The target is a PH domain-containing protein from Fusobacterium.

Target sequence: MSIPAELLNIVFVEELKATPPEIEKMLVNGERVIASFKSLRDIGAITNKRIIYFNKQGLIGKKIEAYSIPLRSIDMFSSENAGIIDFTTEFQLWTKVGVMKMSFPKKVDVHNIIRAFSEYIL

Starting nanobody, numbered sequentially along its chain: QVQLQESGGGLVQAGGSLRLSCAASGNSIKDLALGWYRQAPGKEREFVAGIRLDEIRYADSVKGRFTISRDNAKNTVYLQMNSLKPEDTAVYYCAALDLLTNEKYWGQGTQVTVSS

The predicted pose of the binder on its target:
């Protein structure tokens, strides 16, 4: 199993107030952003259809510009309130191509994220 | 890949003060979330204080008495512990989370003993 290194462990450090234009351009009919975030180097979003991870280094021709992980591809997920150092809520997602981990700042309201994932599992 | 070394523990009278240090090697502490945990004999390891980017958090039991800070130039995080109580007696561990990789690291611990 070869999941891209950028997706193995995603650490979001801040929730964004507005959806970045790079992500808005990718949305399809009927797709809405539930929340958008930044990591130290990149940006991402959760929509009603997918998880988007946008690699800003890809804009300079280095790597793949964006990853889309359809919510339908998630077989199972877990959430843990006890991230190390008490700053994060951690998710583990079991997908068809491997396991990925995502961390969100604790002040992020993860209830909407859990609801979005659950709609496609249940 | 990140190593953490605690120092500054020891024996102190109740009401006294100590400053713990945690020197990091391997990565810049700018890219880490850093904090302190403690474990008293027979108890679970518990969170004490943490610092991530510009955000600081404390356990309720230490608010107002303990202060976490960092020195990026020395790659070191500190825990200033004032008004110490016998209940603060524990092994204190430095912990780190790599904000780029989500990897977690622990130090070896330093003993703090507060005598009544």

All structures and binding outcomes here are computed, not measured.

Trial 1. In the binder's CDR3, Ala95 grazes target Ile84 and Ile85, Leu97 rests on Ile84, and Leu99 on Leu40. What is the verdict on A95M/L97F/L99R?

Prediction: Unfavourable, with far weaker binding, so the starting design remains the template. The variant has no reliable pose. Larger side chains may crowd these hydrophobic contacts, but no single mutation can be blamed.

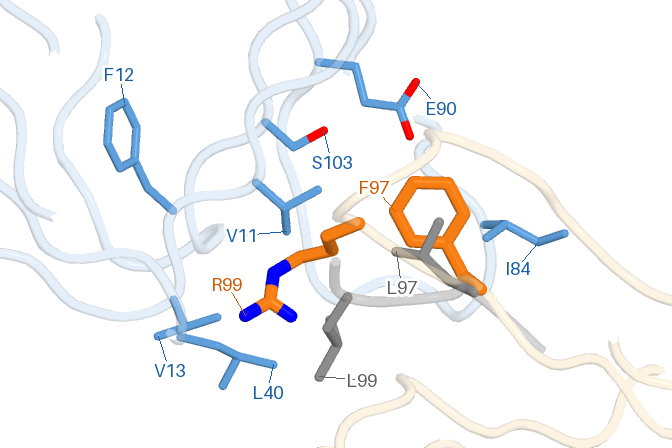
L99R and L97F, laid onto the template's pose near target Leu40 and Ile84, with old side chains gray, new ones orange and target residues blue. In every panel, a dashed line is a polar contact in that particular model; the text follows the consensus of the predictions, so the two can differ.

Trial 2. Binder Asp98 and Thr101 skim target Val11 and Asn9 respectively, while Leu99 meets Leu40. Does D98S/L99I/T101S improve or worsen predicted binding?

Prediction: It worsens it. The variant cannot be placed with confidence, so its contacts offer no explanation.

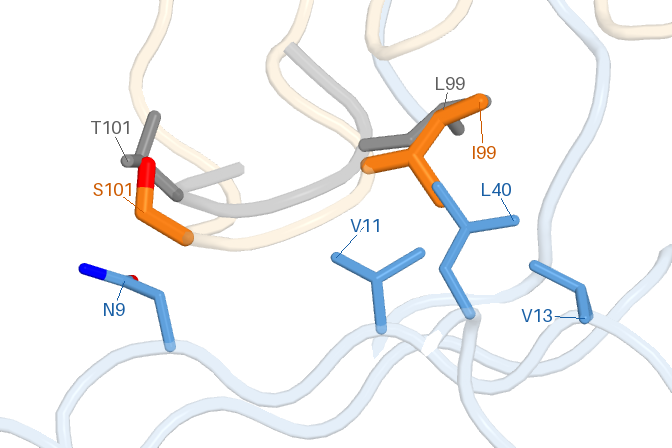
L99I and T101S, with target Asn9, Val11, Val13 and Leu40.

Trial 3. Lys30 in CDR1 makes no steady target contact, and Glu55 in CDR2 lies against target Phe87. Is K30R/E55W expected to outperform the template?

Prediction: No, it underperforms. Its pose is uncertain, and the effects of the two mutations cannot be separated.

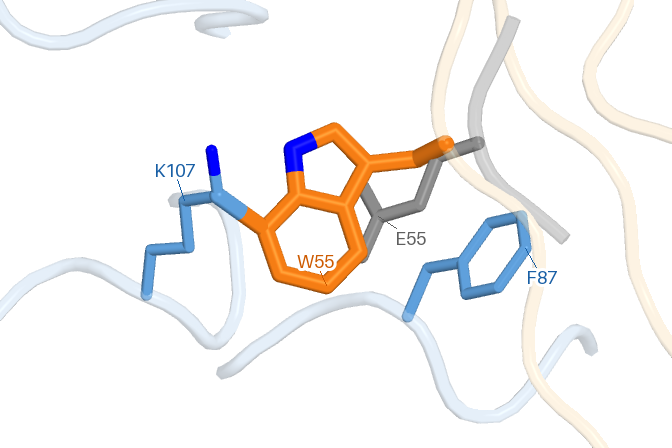
E55W, with target Phe87 and Lys107.

Trial 4. Leu34 in CDR1 just reaches target Ile85, and binder Glu55 sits on Phe87. Might L34V/E55W be expected to bind more poorly?

Prediction: Yes, poorer binding is expected, again without a dependable pose. Tryptophan at 55 brings no net gain with either companion mutation.

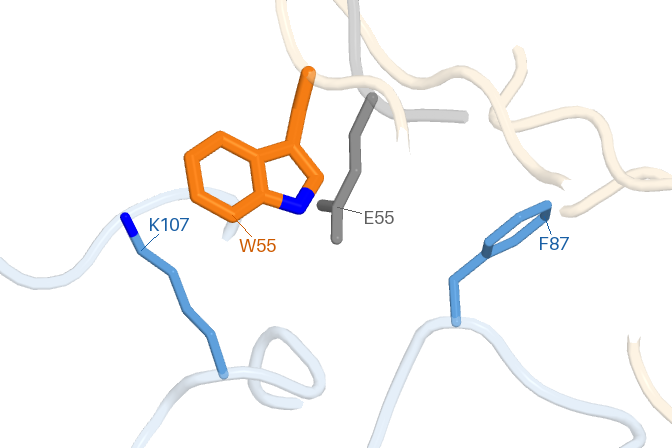
E55W beside target Phe87 and Lys107.

Trial 5. In CDR2, Gly50 lightly touches target Ile85 and Phe87, and Ile51 grazes Phe87. Binder Leu97 leans on Ile84. With G50S/I51F/L97Y, does the modelled binder hold on any differently?

Prediction: Yes, its hold weakens. All three mutations add bulk, which might disturb the fit around this target loop, but no trustworthy pose confirms that.

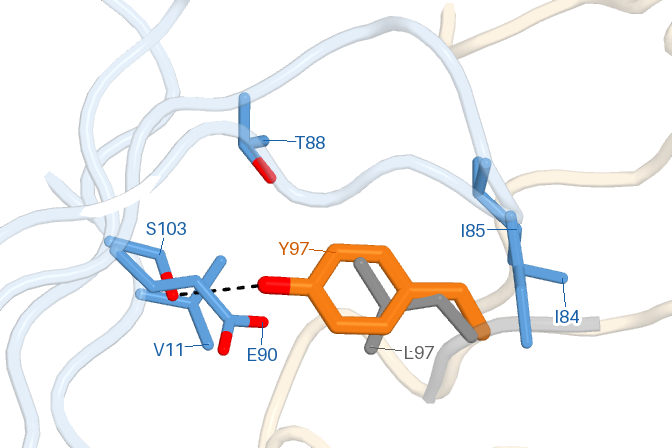
L97Y, with target Ile84, Ile85, Thr88 and Glu90.

Trial 6. Binder Arg52 hydrogen-bonds to the backbone of target Val13 and, like Glu55, contacts Phe87. Binder Leu34 grazes Ile85. What is the verdict on L34V/R52M/E55W?

Prediction: Favourable: binding improves, and this variant becomes the template. Met52 and Trp55 lie against target Phe87, Trp55 also reaches Lys107, and Val34 skims Phe87. Elsewhere, binder Leu53 gains contact with Leu40, and Asn102 a hydrogen bond to Glu90. Only R52M separates this variant from trial 4, so it makes the difference in this background. Flexible, uncharged methionine probably suits the aromatic ring well enough to outweigh the lost backbone bond.

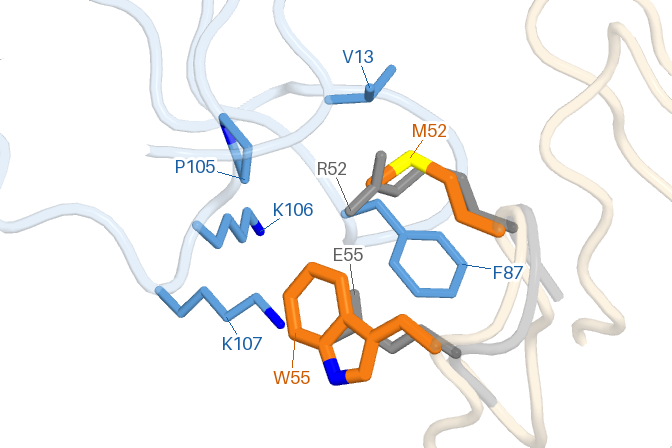
E55W and R52M, with target Val13, Phe87 and Lys107.

Trial 7. Leu100 in CDR3 rests against target Leu40 and Arg41. Does L100K improve or worsen predicted binding?

Prediction: Neither; it looks neutral, and the template keeps leucine. Lys100 only brushes target Asn9 and Leu40, which suggests that the leucine's packing contributes little.

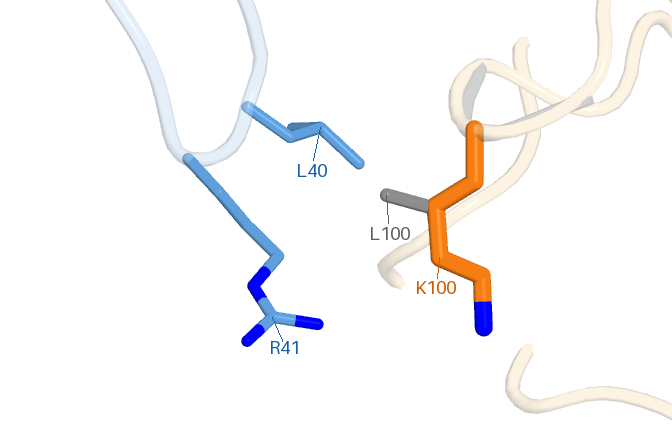
L100K, with target Leu40 and Arg41.

Trial 8. Binder Gly50, lacking a side chain, makes only glancing contact with target Phe87. Is G50L expected to outperform the template?

Prediction: Yes, it does, and the mutation is carried forward. Leu50 presses against Phe87, probably filling space beside the ring with hydrophobic surface. The binder's framework Tyr37 trades its hydrogen bond and packing at target Ile85 for a bond to Asp86 and packing against Phe87. Binder Ala95 now meets Ile85, while Arg57 loses its bond to the Asp86 backbone.

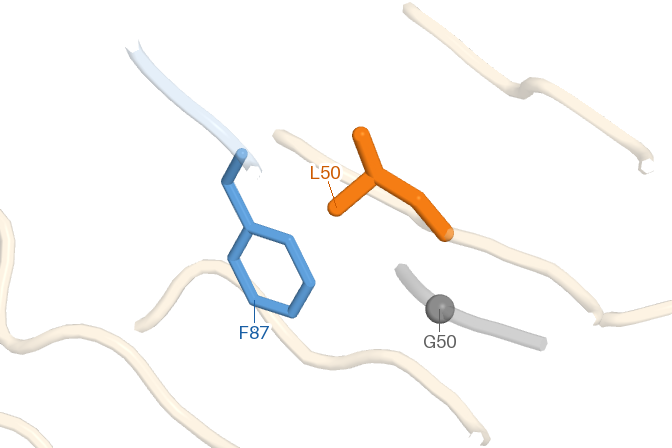
G50L, with target Phe87.

Trial 9. Binder Ala33 sits against target Phe87, Thr101 grazes Asn9, and Asn102 lies on the strand residues Asn9 and Val11. Might A33V/T101I/N102Y be expected to bind more poorly?

Prediction: Yes, far poorer binding is expected, and no reliable pose emerges. Positions 33 and 102 already touch the target and may lack room for larger residues, though neither is tested alone.

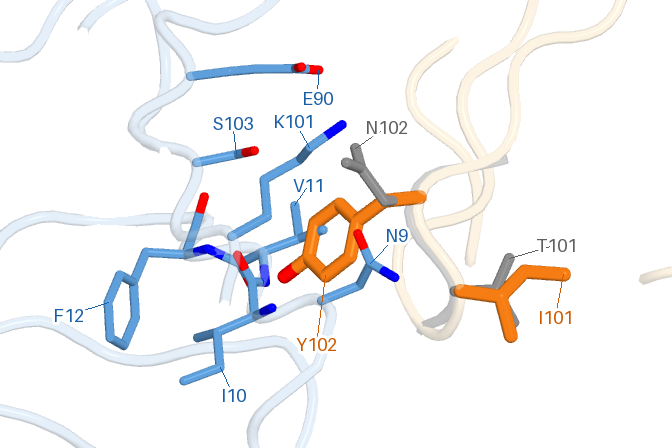
N102Y and T101I, laid onto the template's pose near target Asn9, Val11 and Glu90.

Trial 10. Ala96, near the start of CDR3, lightly touches target Ile85 and Phe87. With A96P, does the modelled binder hold on any differently?

Prediction: Yes, it loses much of its hold and cannot be confidently placed. Proline restricts the backbone and removes an amide hydrogen, so it may distort the base of CDR3 and displace its contacts.

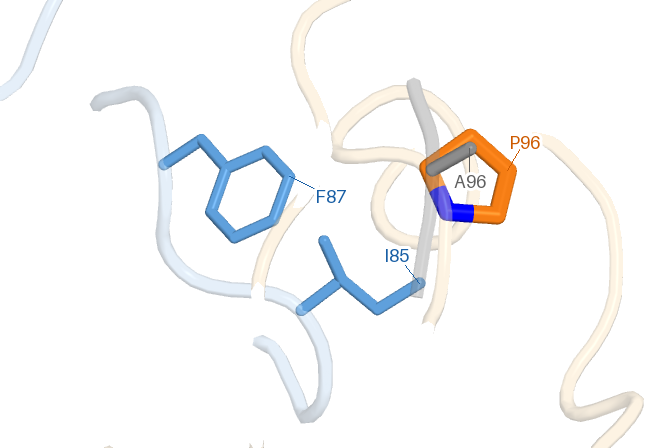
A96P, laid onto the template's pose near target Ile85 and Phe87.

Trial 11. In the current template, binder Lys30 just reaches target Leu40. What is the verdict on K30R?

Prediction: Neutral. Binding is essentially unchanged, and the template stays. Arg30 also only grazes Leu40, although binder Tyr37 regains packing against Ile85. Exchanging one positive residue for another at the rim probably matters little.

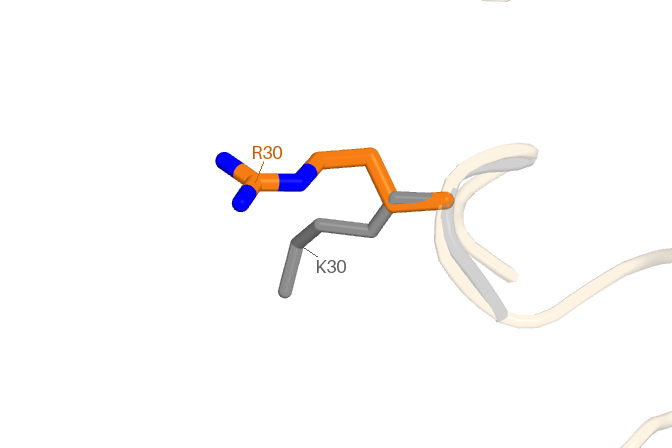
K30R, with no target residue close enough to be drawn.

Trial 12. Asp31 in CDR1 lies against target Leu40. Does D31S improve or worsen predicted binding?

Prediction: Neither, and aspartate is retained. The shorter serine scarcely reaches Leu40, so this contact appears dispensable here.

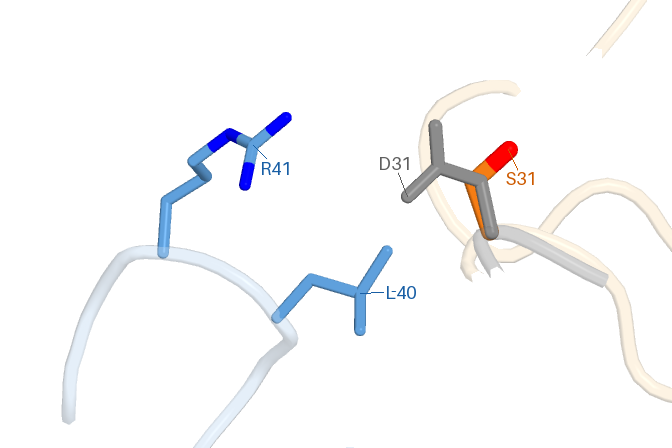
D31S, with target Leu40 and Arg41.

Trial 13. Binder Trp55 now spans target Pro105, Lys106 and Lys107, while Leu100 meets Leu40 and Arg41. Is W55E/L100F expected to outperform the template?

Prediction: No, it underperforms by a wide margin. Phe100 keeps the leucine's partners, but Glu55 retains only Lys107. Losing tryptophan's broad surface is the likelier cause, despite glutamate's charge complementing the lysines, but L100F may contribute.

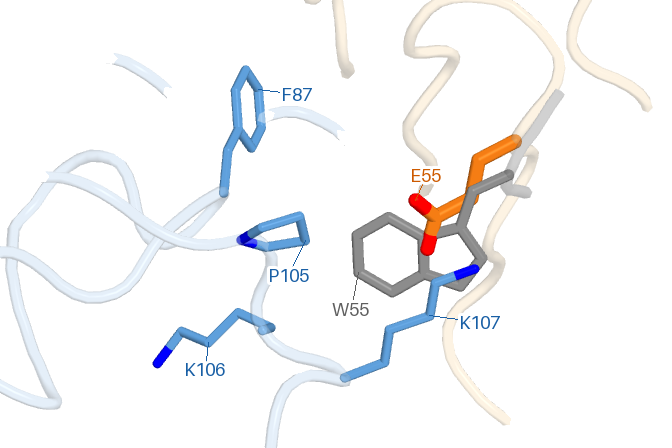
W55E, with target Phe87, Pro105, Lys106 and Lys107.

Trial 14. Binder Lys30 skims target Leu40, and Leu53 in CDR2 contacts Val13 and Leu40. Might K30R/L53V be expected to bind more poorly?

Prediction: No, it should bind better, and both mutations enter the template. Val53 keeps Val13 but releases Leu40, which Arg30 still only grazes. Binder Met52 regains packing against Phe87, and Asn102 its hydrogen bond to Glu90. Since K30R alone is neutral, L53V probably supplies the gain, perhaps because a shorter side chain lets its neighbours settle closer.

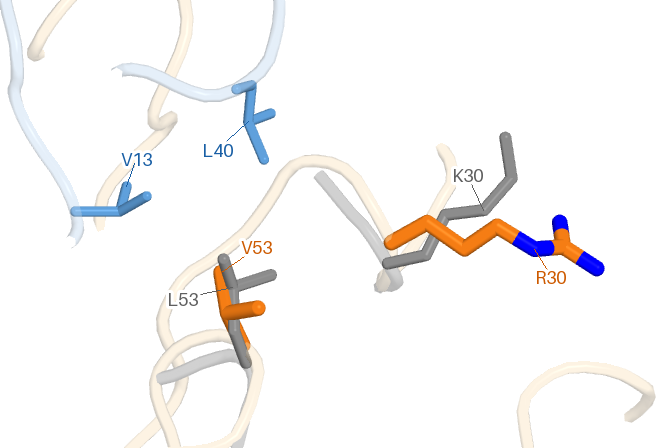
L53V and K30R, with target Val13 and Leu40.

Trial 15. Binder Leu50 presses against target Phe87. With L50G, does the modelled binder hold on any differently?

Prediction: Yes, its hold loosens. Gly50 hardly reaches Phe87, binder Tyr37 and Leu97 lose their packing against that ring, and Ala95 leaves Ile85. Contact gained between binder Phe47 and target Asp86 does not compensate. As in trial 8, leucine seems to support a whole hydrophobic cluster.

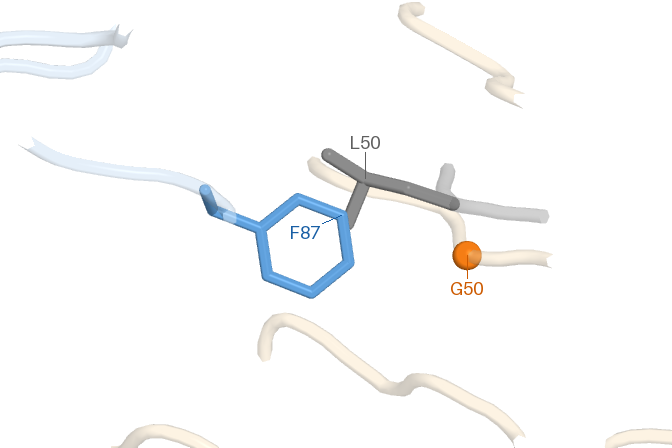
L50G, with target Phe87.

Trial 16. Binder Val34 has only marginal contact with target Phe87. What is the verdict on V34W?

Prediction: Unfavourable, with weaker binding. Trp34 still only brushes Phe87, and binder Tyr37 loses a hydrogen bond to the Ile84 backbone. This position usually faces the nanobody's core, so a large ring may shift the binding surface from within.

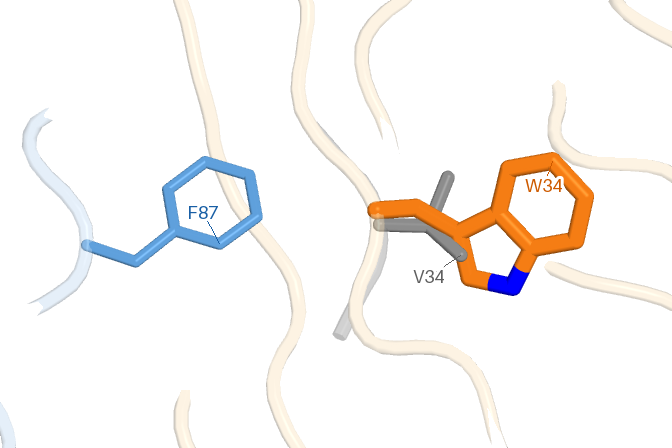
V34W, with target Phe87.

Trial 17. Binder Gly35 lies just within reach of target Phe87. Does G35N improve or worsen predicted binding?

Prediction: It worsens it. Asn35 packs against Phe87, but binder Tyr37 loses that ring and its hydrogen bonds to the Ile84 and Asp86 backbone. The added polar side chain probably takes up room that the target loop needs.

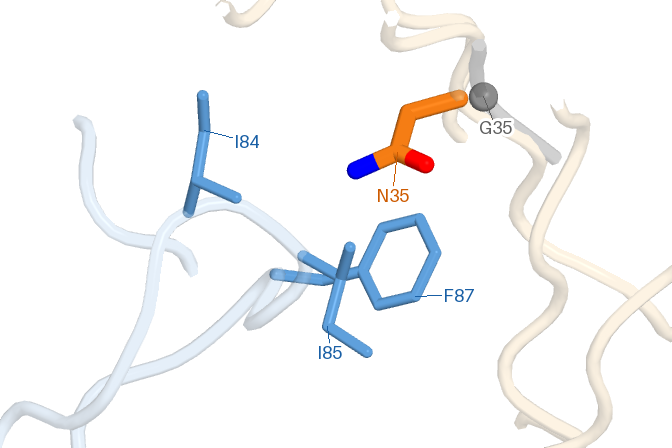
G35N, with target Ile84, Ile85 and Phe87.

The best design is the template from trial 14, carrying K30R/L34V/G50L/R52M/L53V/E55W. It is predicted to bind far better than the start, with a confidently modelled interface.

Final sequence: QVQLQESGGGLVQAGGSLRLSCAASGNSIRDLAVGWYRQAPGKEREFVALIMVDWIRYADSVKGRFTISRDNAKNTVYLQMNSLKPEDTAVYYCAALDLLTNEKYWGQGTQVTVSS

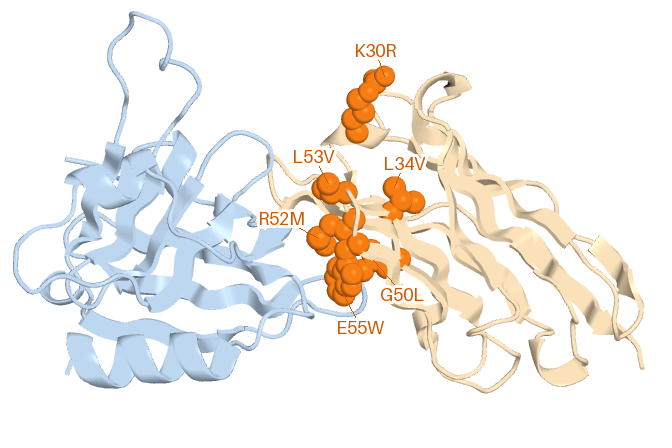
The final complex, with the target pale blue, the binder pale orange and side chains that differ from the start as orange spheres.

The predictions favour a binder that encloses the target's Ile84, Ile85 and Phe87 in a largely hydrophobic pocket. Binder Ala33, Tyr37, Leu50, Met52 and Leu97 surround Phe87, while Ala95 and Trp106 help cover the isoleucines and Tyr37 hydrogen-bonds to the loop's backbone. The best-supported choices are leucine over glycine at 50 and methionine over arginine at 52. Nearby, the predictions favour compact Val53 against target Val13 and, less certainly, a broad aromatic at 55 across Pro105, Lys106 and Lys107.

CDR3 completes the modelled interface: Leu99 covers target Val13 and Leu40, while polar Asn102 and positive Lys104 engage Glu90 through a hydrogen bond and a salt bridge. Binder positions 30, 31 and 100 tolerate the single substitutions tried. The predictions disfavour tryptophan at 34, asparagine in place of Gly35 and proline at 96, and none of the combined CDR3 mutations helps. Added bulk appears useful where it fills a gap, and costly where it displaces the contacts around it.